Designing an antibody Fv against the toxin RelE

One lysine in a loop of the target is surrounded by hydrogen-bonding groups from the third hypervariable loops of both antibody chains. The target is the addiction module toxin RelE from Gammaproteobacteria, or possibly one domain of it. Every structure and effect on binding here is computed by a model, and none is measured.

Target: MKIFIVDDTETALSVPLILNAMSHELRISLFNKLNTYVEHGDIYSCKNLKVLKPKIWKYKGTIYKLRVDAGKESIRVLFAKSKEGDIVIIHVFVKTTRKTPQKEAYRAITVNNLLYKLEKKLYIS

Starting design: VH: QVQLQQSGAELVRPGTSVKVSCKASGYTFTTYPIEWIKQRPGQGLEWIGVIRPDDGTTNYNEKFRVKATLTADKSSSTAYMQLSSLTSDDSAVYFCARGKLKYWGQGTLVTVSA VL: DIVMTQAAPSVPVTPGESVSISCRSSKSLLLPFDVNLLFWFLQRPGQSPQVLIYRASARASGVPDRFSGSGSGTAFTLRISRVEAEDVGVYYCMQYSPDPNTFGSGTRLEIK

Predicted starting complex, target first:
């Protein structure tokens, strides 16, 4: 299983830009947790994984939302599944409220809908 | 230098098919989508669709879903667009372009004449 | 489909002067975090289109700084300062969305 990340310069829809604004500790924790899931192949059965509910957010498809904690901070990793079953990270945000903010969900839905046009890079193999 | 080299002009009869080629060089063909655009004489631009050469995934403007078929050949670094059941409305210049329309081919004139 | 409107089919200009070209969309092109998915292109006579502006205001590589884009949501402007003879051609705006990309009808820049 491979993990790709959306990185599209011309539209500025770039998950690496979001990650680079995070603390080093948070980036390392995210990488280590994702790498562990790839190694064990159990991301879809883990307790920290939810689906951004299509009925509530009125979109087609499946966007997964993974919780990753590092110290006092909590991240949500939003991703889609590729044709080949690989992970494509489409958005990441630091959780500061109990509910998913509308702008974060709409960003992820928009990127997901553009995925067939957007550039992506290999992140974890 | 990134280049997209298109096949030459076509003069064809109504009801037939034509296949336009777009050969890519100067970059890794499979890493970027190829988009196709129609421009009728003296008129604006219409987006036809996109193909991802790595896995063959396509997406079409619904207006062109029946008219156009997009394919890609990784071994020759060439994208193709086939236009079927040609009519005079299909007479246009057709461009290929690399994703986000950064690099464009020179265009291929297709003329449909009885 | 999102309709892109360029109200002026042509704009005459004297070399060295400035000109603005307008574009409106039937739907907001603004995404969260201030991303406007609006591109500008120039097609010179006998040539393929070339991209000038990404994201409403970001110049593409190699495009002179006398070209600038502005606007957000549904209204956008391309400004060309100190117009040169090589700027003659048709200018198109384009929206980039999950649906078919759509172009404005074009604005021809003509030297007087």
């Amino acid at each position: 299983m491979k993990i790709f990340i959306v990185d599209d310069t011309e539209t500025a829809l770039s998950v690496p830009l979001i990650l680079n604004a995070m603390s080093h500790e948070l980036r390392i924790s995210l990488f280590n947790k994702l790498n562990t899931y790839v190694e064990h192949g159990d991301i879809y059965s883990c307790k920290n994984l939810k689906v951004l509910k299509p009925k509530i957010w009125k979109y087609k498809g499946t966007i997964y939302k993974l919780r990753v904690d590092a110290g006092k901070e909590s991240i949500r990793v939003l991703f889609a599944k590729s044709k080949e079953g690989d992970i494509v990270i489409i958005h990441v945000f630091v959780k500061t409220t109990r509910k998913t903010p509308q702008k974060e969900a709409y960003r992820a839905i928009t990127v997901n809908n553009l995925l067939y046009k957007l550039e992506k890079k290999l992140y974890i193999s | 230098q990134v280049q997209l080299q298109q096949s030459g002009a076509e003069l064809v009869r109504p009801g037939t098919s034509v296949k336009v080629s777009c050969k890519a060089s100067g970059y890794t063909f499979t890493t970027y989508p190829i988009e196709w655009i129609k421009q009728r004489p003296g008129q604006g631009l219409e987006w036809i669709g996109v193909i991802r050469p790595d896995d063959g995934t396509t997406n079409y403007n619904e207006k062109f879903r029946v008219k156009a078929t997009l394919t890609a050949d990784k071994s020759s670094s060439t994208a193709y667009m086939q236009l079927s059941s040609l009519t005079s409305d299909d007479s246009a210049v057709y461009f290929c372009a690399r994703g986000k329309l950064k690099y464009w081919g020179q265009g291929t004139l297709v003329t449909v004449s009885a | 489909d999102i309709v892109m409107t360029q109200a002026a089919p042509s704009v005459p200009v004297t070399p060295g002067e400035s000109v603005s070209i307008s574009c409106r969309s039937s739907k907001s092109l603004l995404l969260p975090f201030d991303v406007n998915l609006l591109f500008w292109f120039l097609q010179r006579p006998g040539q393929s289109p070339q991209v000038l502006i990404y994201r409403a205001s970001a110049r593409a590589s190699g495009v002179p700084d006398r070209f600038s884009g502005s606007g957000s949501g549904t209204a956008f402007t391309l400004r060309i300062s100190r117009v040169e003879a090589e700027d003659v051609g048709v200018y198109y705006c384009m929206q980039y969305s999950p649906d078919p990309n759509t172009f404005g009808s074009g604005t021809r820049l003509e030297i007087k």

That lysine is target K117. HC and LC mark the binder's heavy and light chains, numbered sequentially rather than by an antibody scheme. Each mutant is built on the current lead, initially the starting design.

1. D to F at HC position 55, with F to I at LC position 33, is a predicted regression. HC F55 in CDR-H2 now lies against target E84, but LC I33 in CDR-L1 touches only R107, where phenylalanine also reached K103. Hydrogen bonds to target K83 and the K117 backbone disappear too. Either mutation could be responsible.

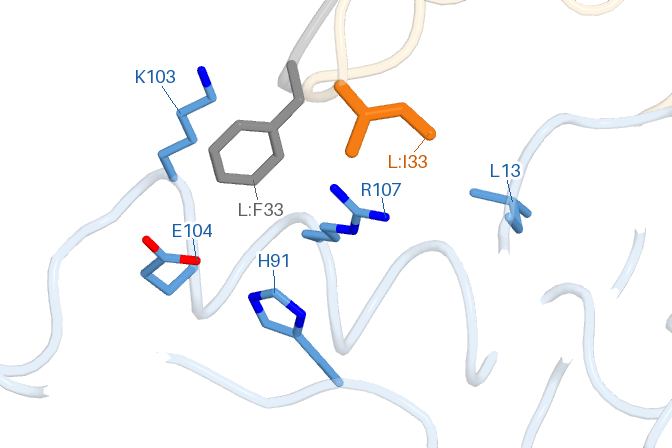
LC F to I at position 33 near target K103 and R107, with the old side chain gray, the new one orange and target residues blue. These views use one predicted model apiece and draw its polar contacts as dashes; the description keeps to bonds found in a majority of the models.

2. With G to K at HC position 99, predicted affinity is higher. This CDR-H3 glycine had no steady contact, whereas lysine forms salt bridges with target E10 and E119. A positive charge between these acids probably explains the gain, and the mutant becomes the current lead.

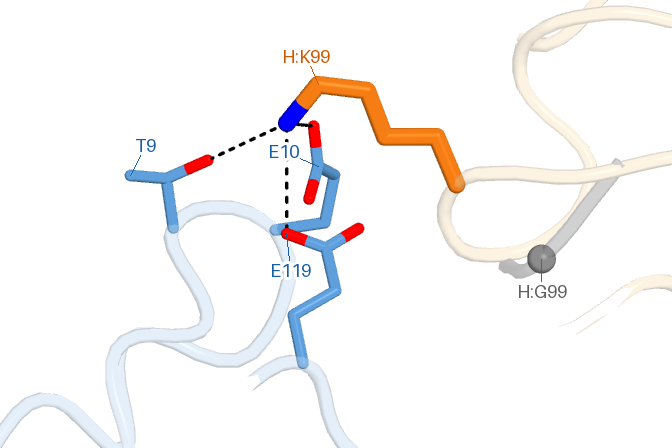
HC G to K at position 99, with target E10 and E119.

3. The binder with L to H at LC position 37 and R to L at LC position 55 is predicted to underperform the current lead. LC H37 adds a hydrogen bond to the target T11 backbone and touches L13. However, leucine cannot replace the bonds from R55, in CDR-L2, to the backbone of target T9 and E10. CDR-L3 also loses bonds to K117.

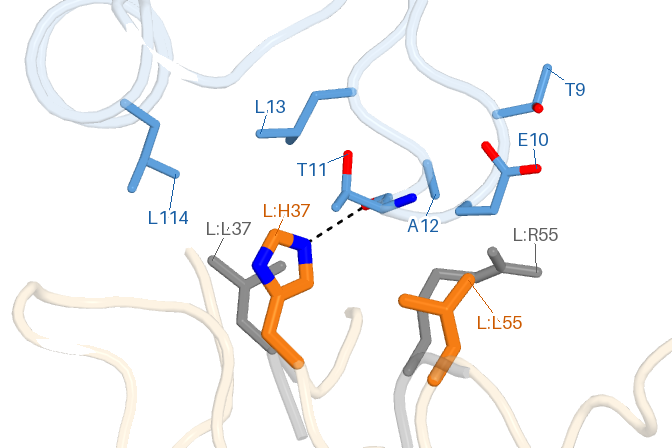
LC L to H at position 37 and R to L at position 55, with target T9 through L13.

4. The modeled complex suggests that T to E at HC position 31, with Y to R at LC position 54, leaves binding about the same. HC residue 31 only grazes target K120 either way. LC R54, in the framework, gains a salt bridge to target E10 while HC K99 loses its own, so the charges may simply trade places. The current lead stays.

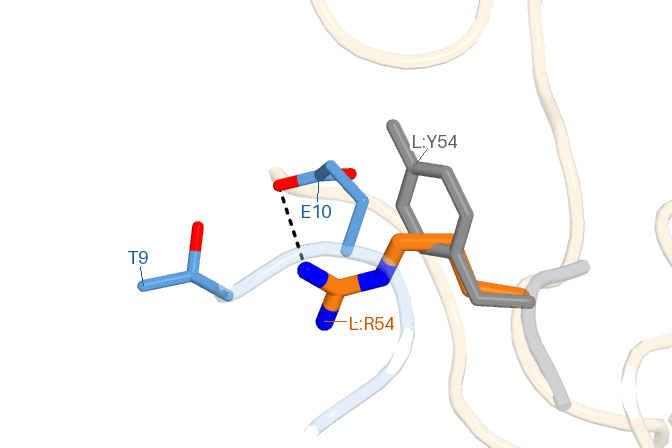
LC Y to R at position 54, with target T9 and E10.

5. In predicted binding, L to M at LC position 31, with R to L at LC position 55, is a step backward. Methionine rests on target T110 as leucine did, while LC L55 again lacks the backbone bonds and touches only T11. Two setbacks sharing this mutation suggest that the arginine matters, although neither isolates it.

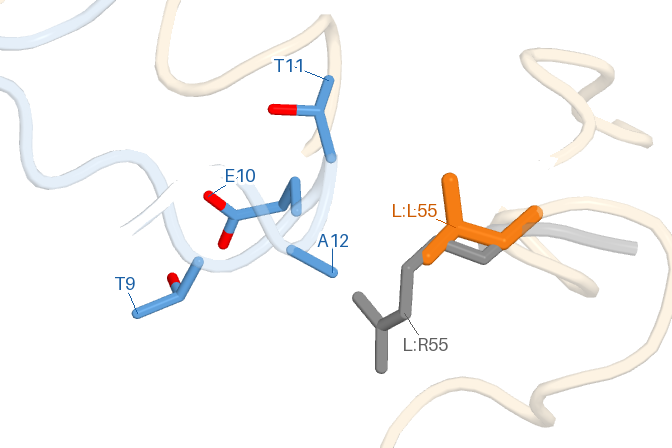
LC R to L at position 55, with target T9 through A12.

6. K to G at HC position 99, with K to P at HC position 100, is a large predicted regression. Glycine surrenders the bridges to target E10 and E119. Proline loses those to D8 and E119, along with a hydrogen bond to the K117 backbone. A new bridge from HC K102 to E10 evidently cannot compensate.

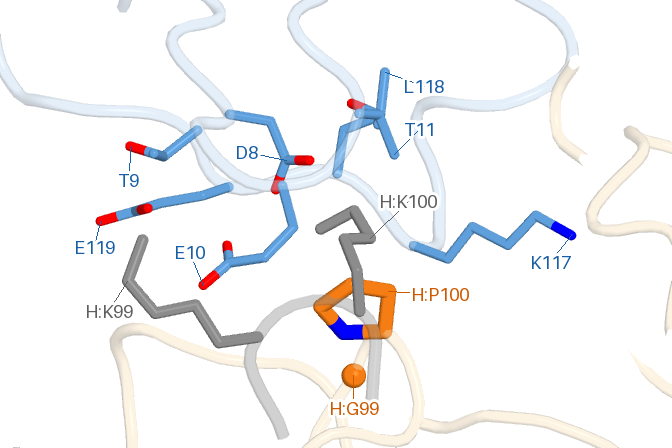
HC K to G at position 99 and K to P at position 100, with target D8, E10, K117 and E119.

7. With D to E at HC position 55 and Y to F at LC position 96, predicted affinity rises. HC D55 sat near the like charge of target E84, whereas the longer glutamate pairs with K120. LC F96 in CDR-L3 gives up a hydrogen bond to the target K117 backbone but adds L118 to its packing against T11, L114 and K117. Either may help, and both enter the current lead.

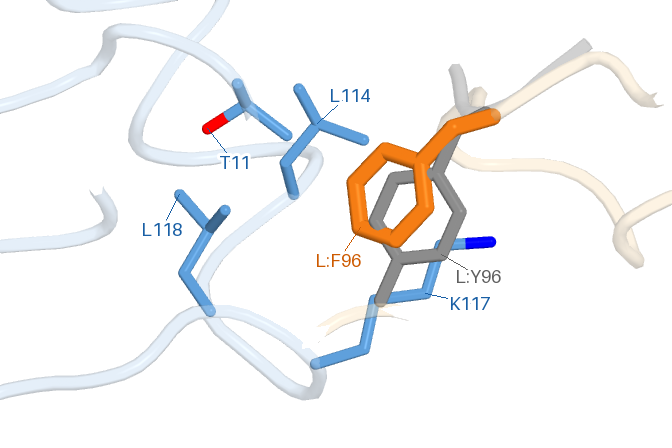
LC Y to F at position 96, with target T11, L114, K117 and L118.

8. The binder with F to S at LC position 33 and Y to T at LC position 54 is expected to fall short of the current lead. Serine hardly reaches target L13 and R107, which the ring covered. Threonine still touches target E10, but HC K99 and K100 lose their bridges to E119. Lost packing and lost charge pairing may both contribute.

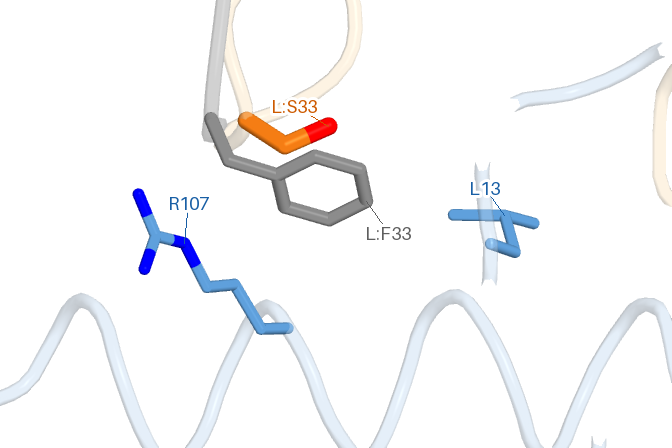
LC F to S at position 33, with target L13 and R107.

9. The model suggests that F to A at LC position 96, with S to G at LC position 97, greatly loosens binding. Both small residues merely brush target L114. The ring's packing is gone, as is the backbone bond from LC residue 97 to target K117, and HC R52 releases the backbone of L115 and L118. Removing the ring probably leaves a hollow, and glycine may make the loop floppier.

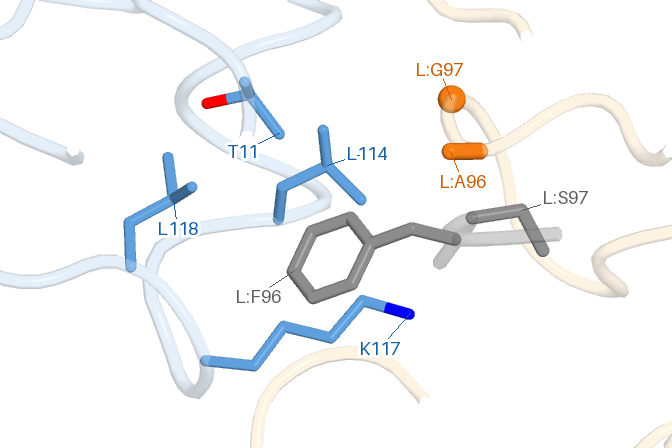
LC F to A at position 96 and S to G at position 97, with target T11, L114, K117 and L118.

10. For computed binding, L to N at LC position 31, with V to I at LC position 35, is an improvement. Asparagine keeps the contact with target T110, and isoleucine packs against A12 where valine only skimmed T11. LC P32 gains packing on target R107 and T110, plus a backbone hydrogen bond to R107. CDR-L1 seems to seat better, and the pair joins the current lead.

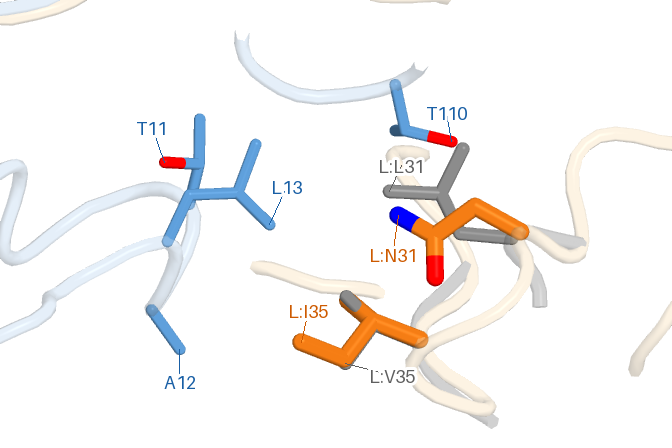
LC L to N at position 31 and V to I at position 35, with target T11, A12 and T110.

11. Y to W at HC position 32, with L to I at LC position 37, brings essentially no predicted change. Tryptophan lies against target E119 as tyrosine did. Isoleucine keeps T11 and adds L13, while LC N31 slips off T110. These similar side chains appear to do similar work, and neither is kept.

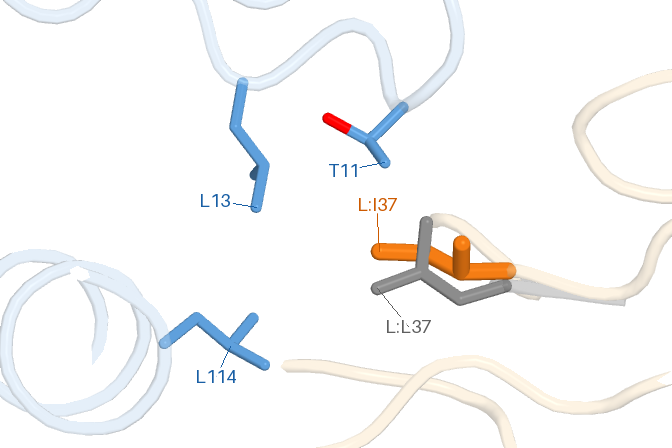
LC L to I at position 37, with target T11 and L13.

12. With I to M at LC position 35, predicted affinity is similar. Methionine reaches target L13 as well as A12, but LC N31 loses its contact with T110. The two effects may cancel, and isoleucine stays.

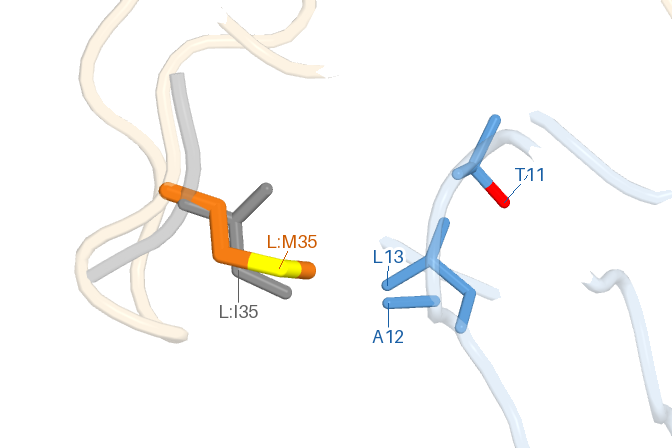
LC I to M at position 35, with target A12 and L13.

13. The binder with D to W at HC position 54 and R to Y at LC position 55 is predicted to do far worse than the current lead. HC D54 had paired with target K120, and LC R55 had held the T9 and E10 backbone. The model cannot place this mutant reliably, so its contacts offer no explanation, though losing both polar anchors is a plausible cause.

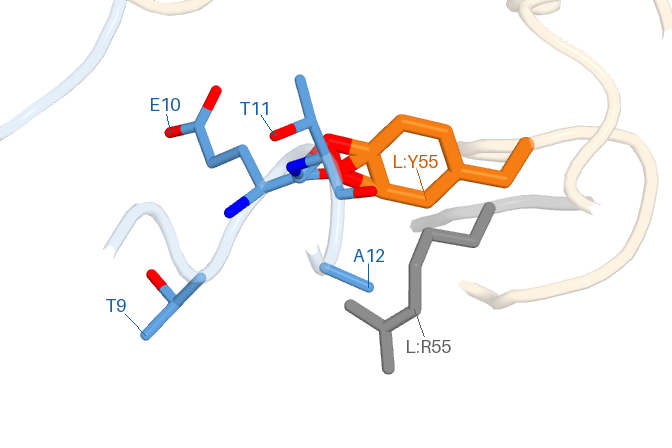
LC R to Y at position 55, with target T9 through A12.

14. The modeled complex suggests that T to N at HC position 31, with L to M at LC position 37, leaves binding roughly unchanged. Asparagine remains at the fringe of target K120, and methionine takes over the packing against T11. With so little altered, the current lead stands.

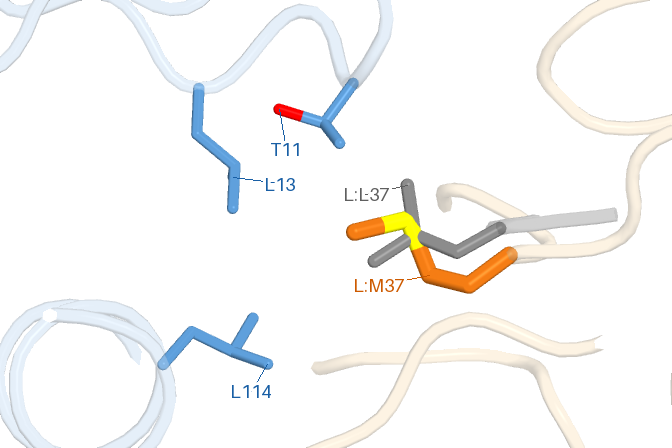
LC L to M at position 37, with target T11 and L13.

The best design overall is mutant 10, which has a confidently modeled interface and is predicted to bind far better than the start. It carries HC E55 and K99 with LC N31, I35 and F96.

Final design: VH: QVQLQQSGAELVRPGTSVKVSCKASGYTFTTYPIEWIKQRPGQGLEWIGVIRPDEGTTNYNEKFRVKATLTADKSSSTAYMQLSSLTSDDSAVYFCARKKLKYWGQGTLVTVSA VL: DIVMTQAAPSVPVTPGESVSISCRSSKSLLNPFDINLLFWFLQRPGQSPQVLIYRASARASGVPDRFSGSGSGTAFTLRISRVEAEDVGVYYCMQFSPDPNTFGSGTRLEIK

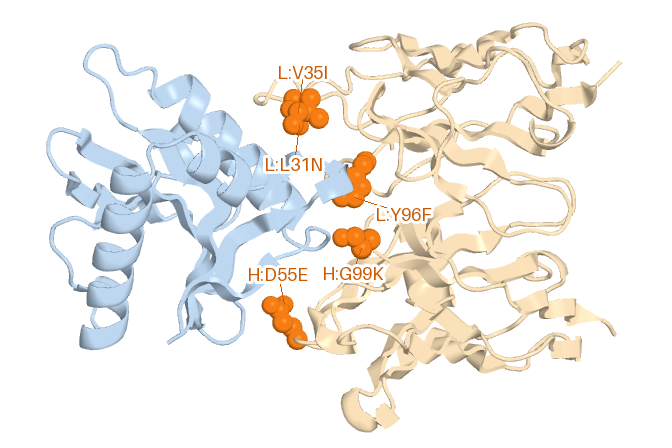
The final complex, with the target pale blue, the binder pale orange and side chains that differ from the start as orange spheres.

The predictions favor lysines at HC 99 and 100 facing target D8, E10 and E119, and acids at HC 54 and 55 facing target K120. They favor keeping arginine at HC 52 and LC 55 to bond with the target backbone, and LC S97, D99 and N101 around target K117. Aromatic rings suit LC 96, against target T11, L114 and L118, and LC 33, against L13 and R107. Asparagine at LC 31 together with isoleucine at LC 35 suits the surface at target T110 and A12.

Most mutations came in pairs, so individual roles remain inferences. On that basis, avoid shrinking those rings, removing the CDR-H3 charges or replacing LC R55 with a hydrophobic residue. Expect little from conservative swaps at HC 31, HC 32 or LC 37, or from another positive charge beside target E10.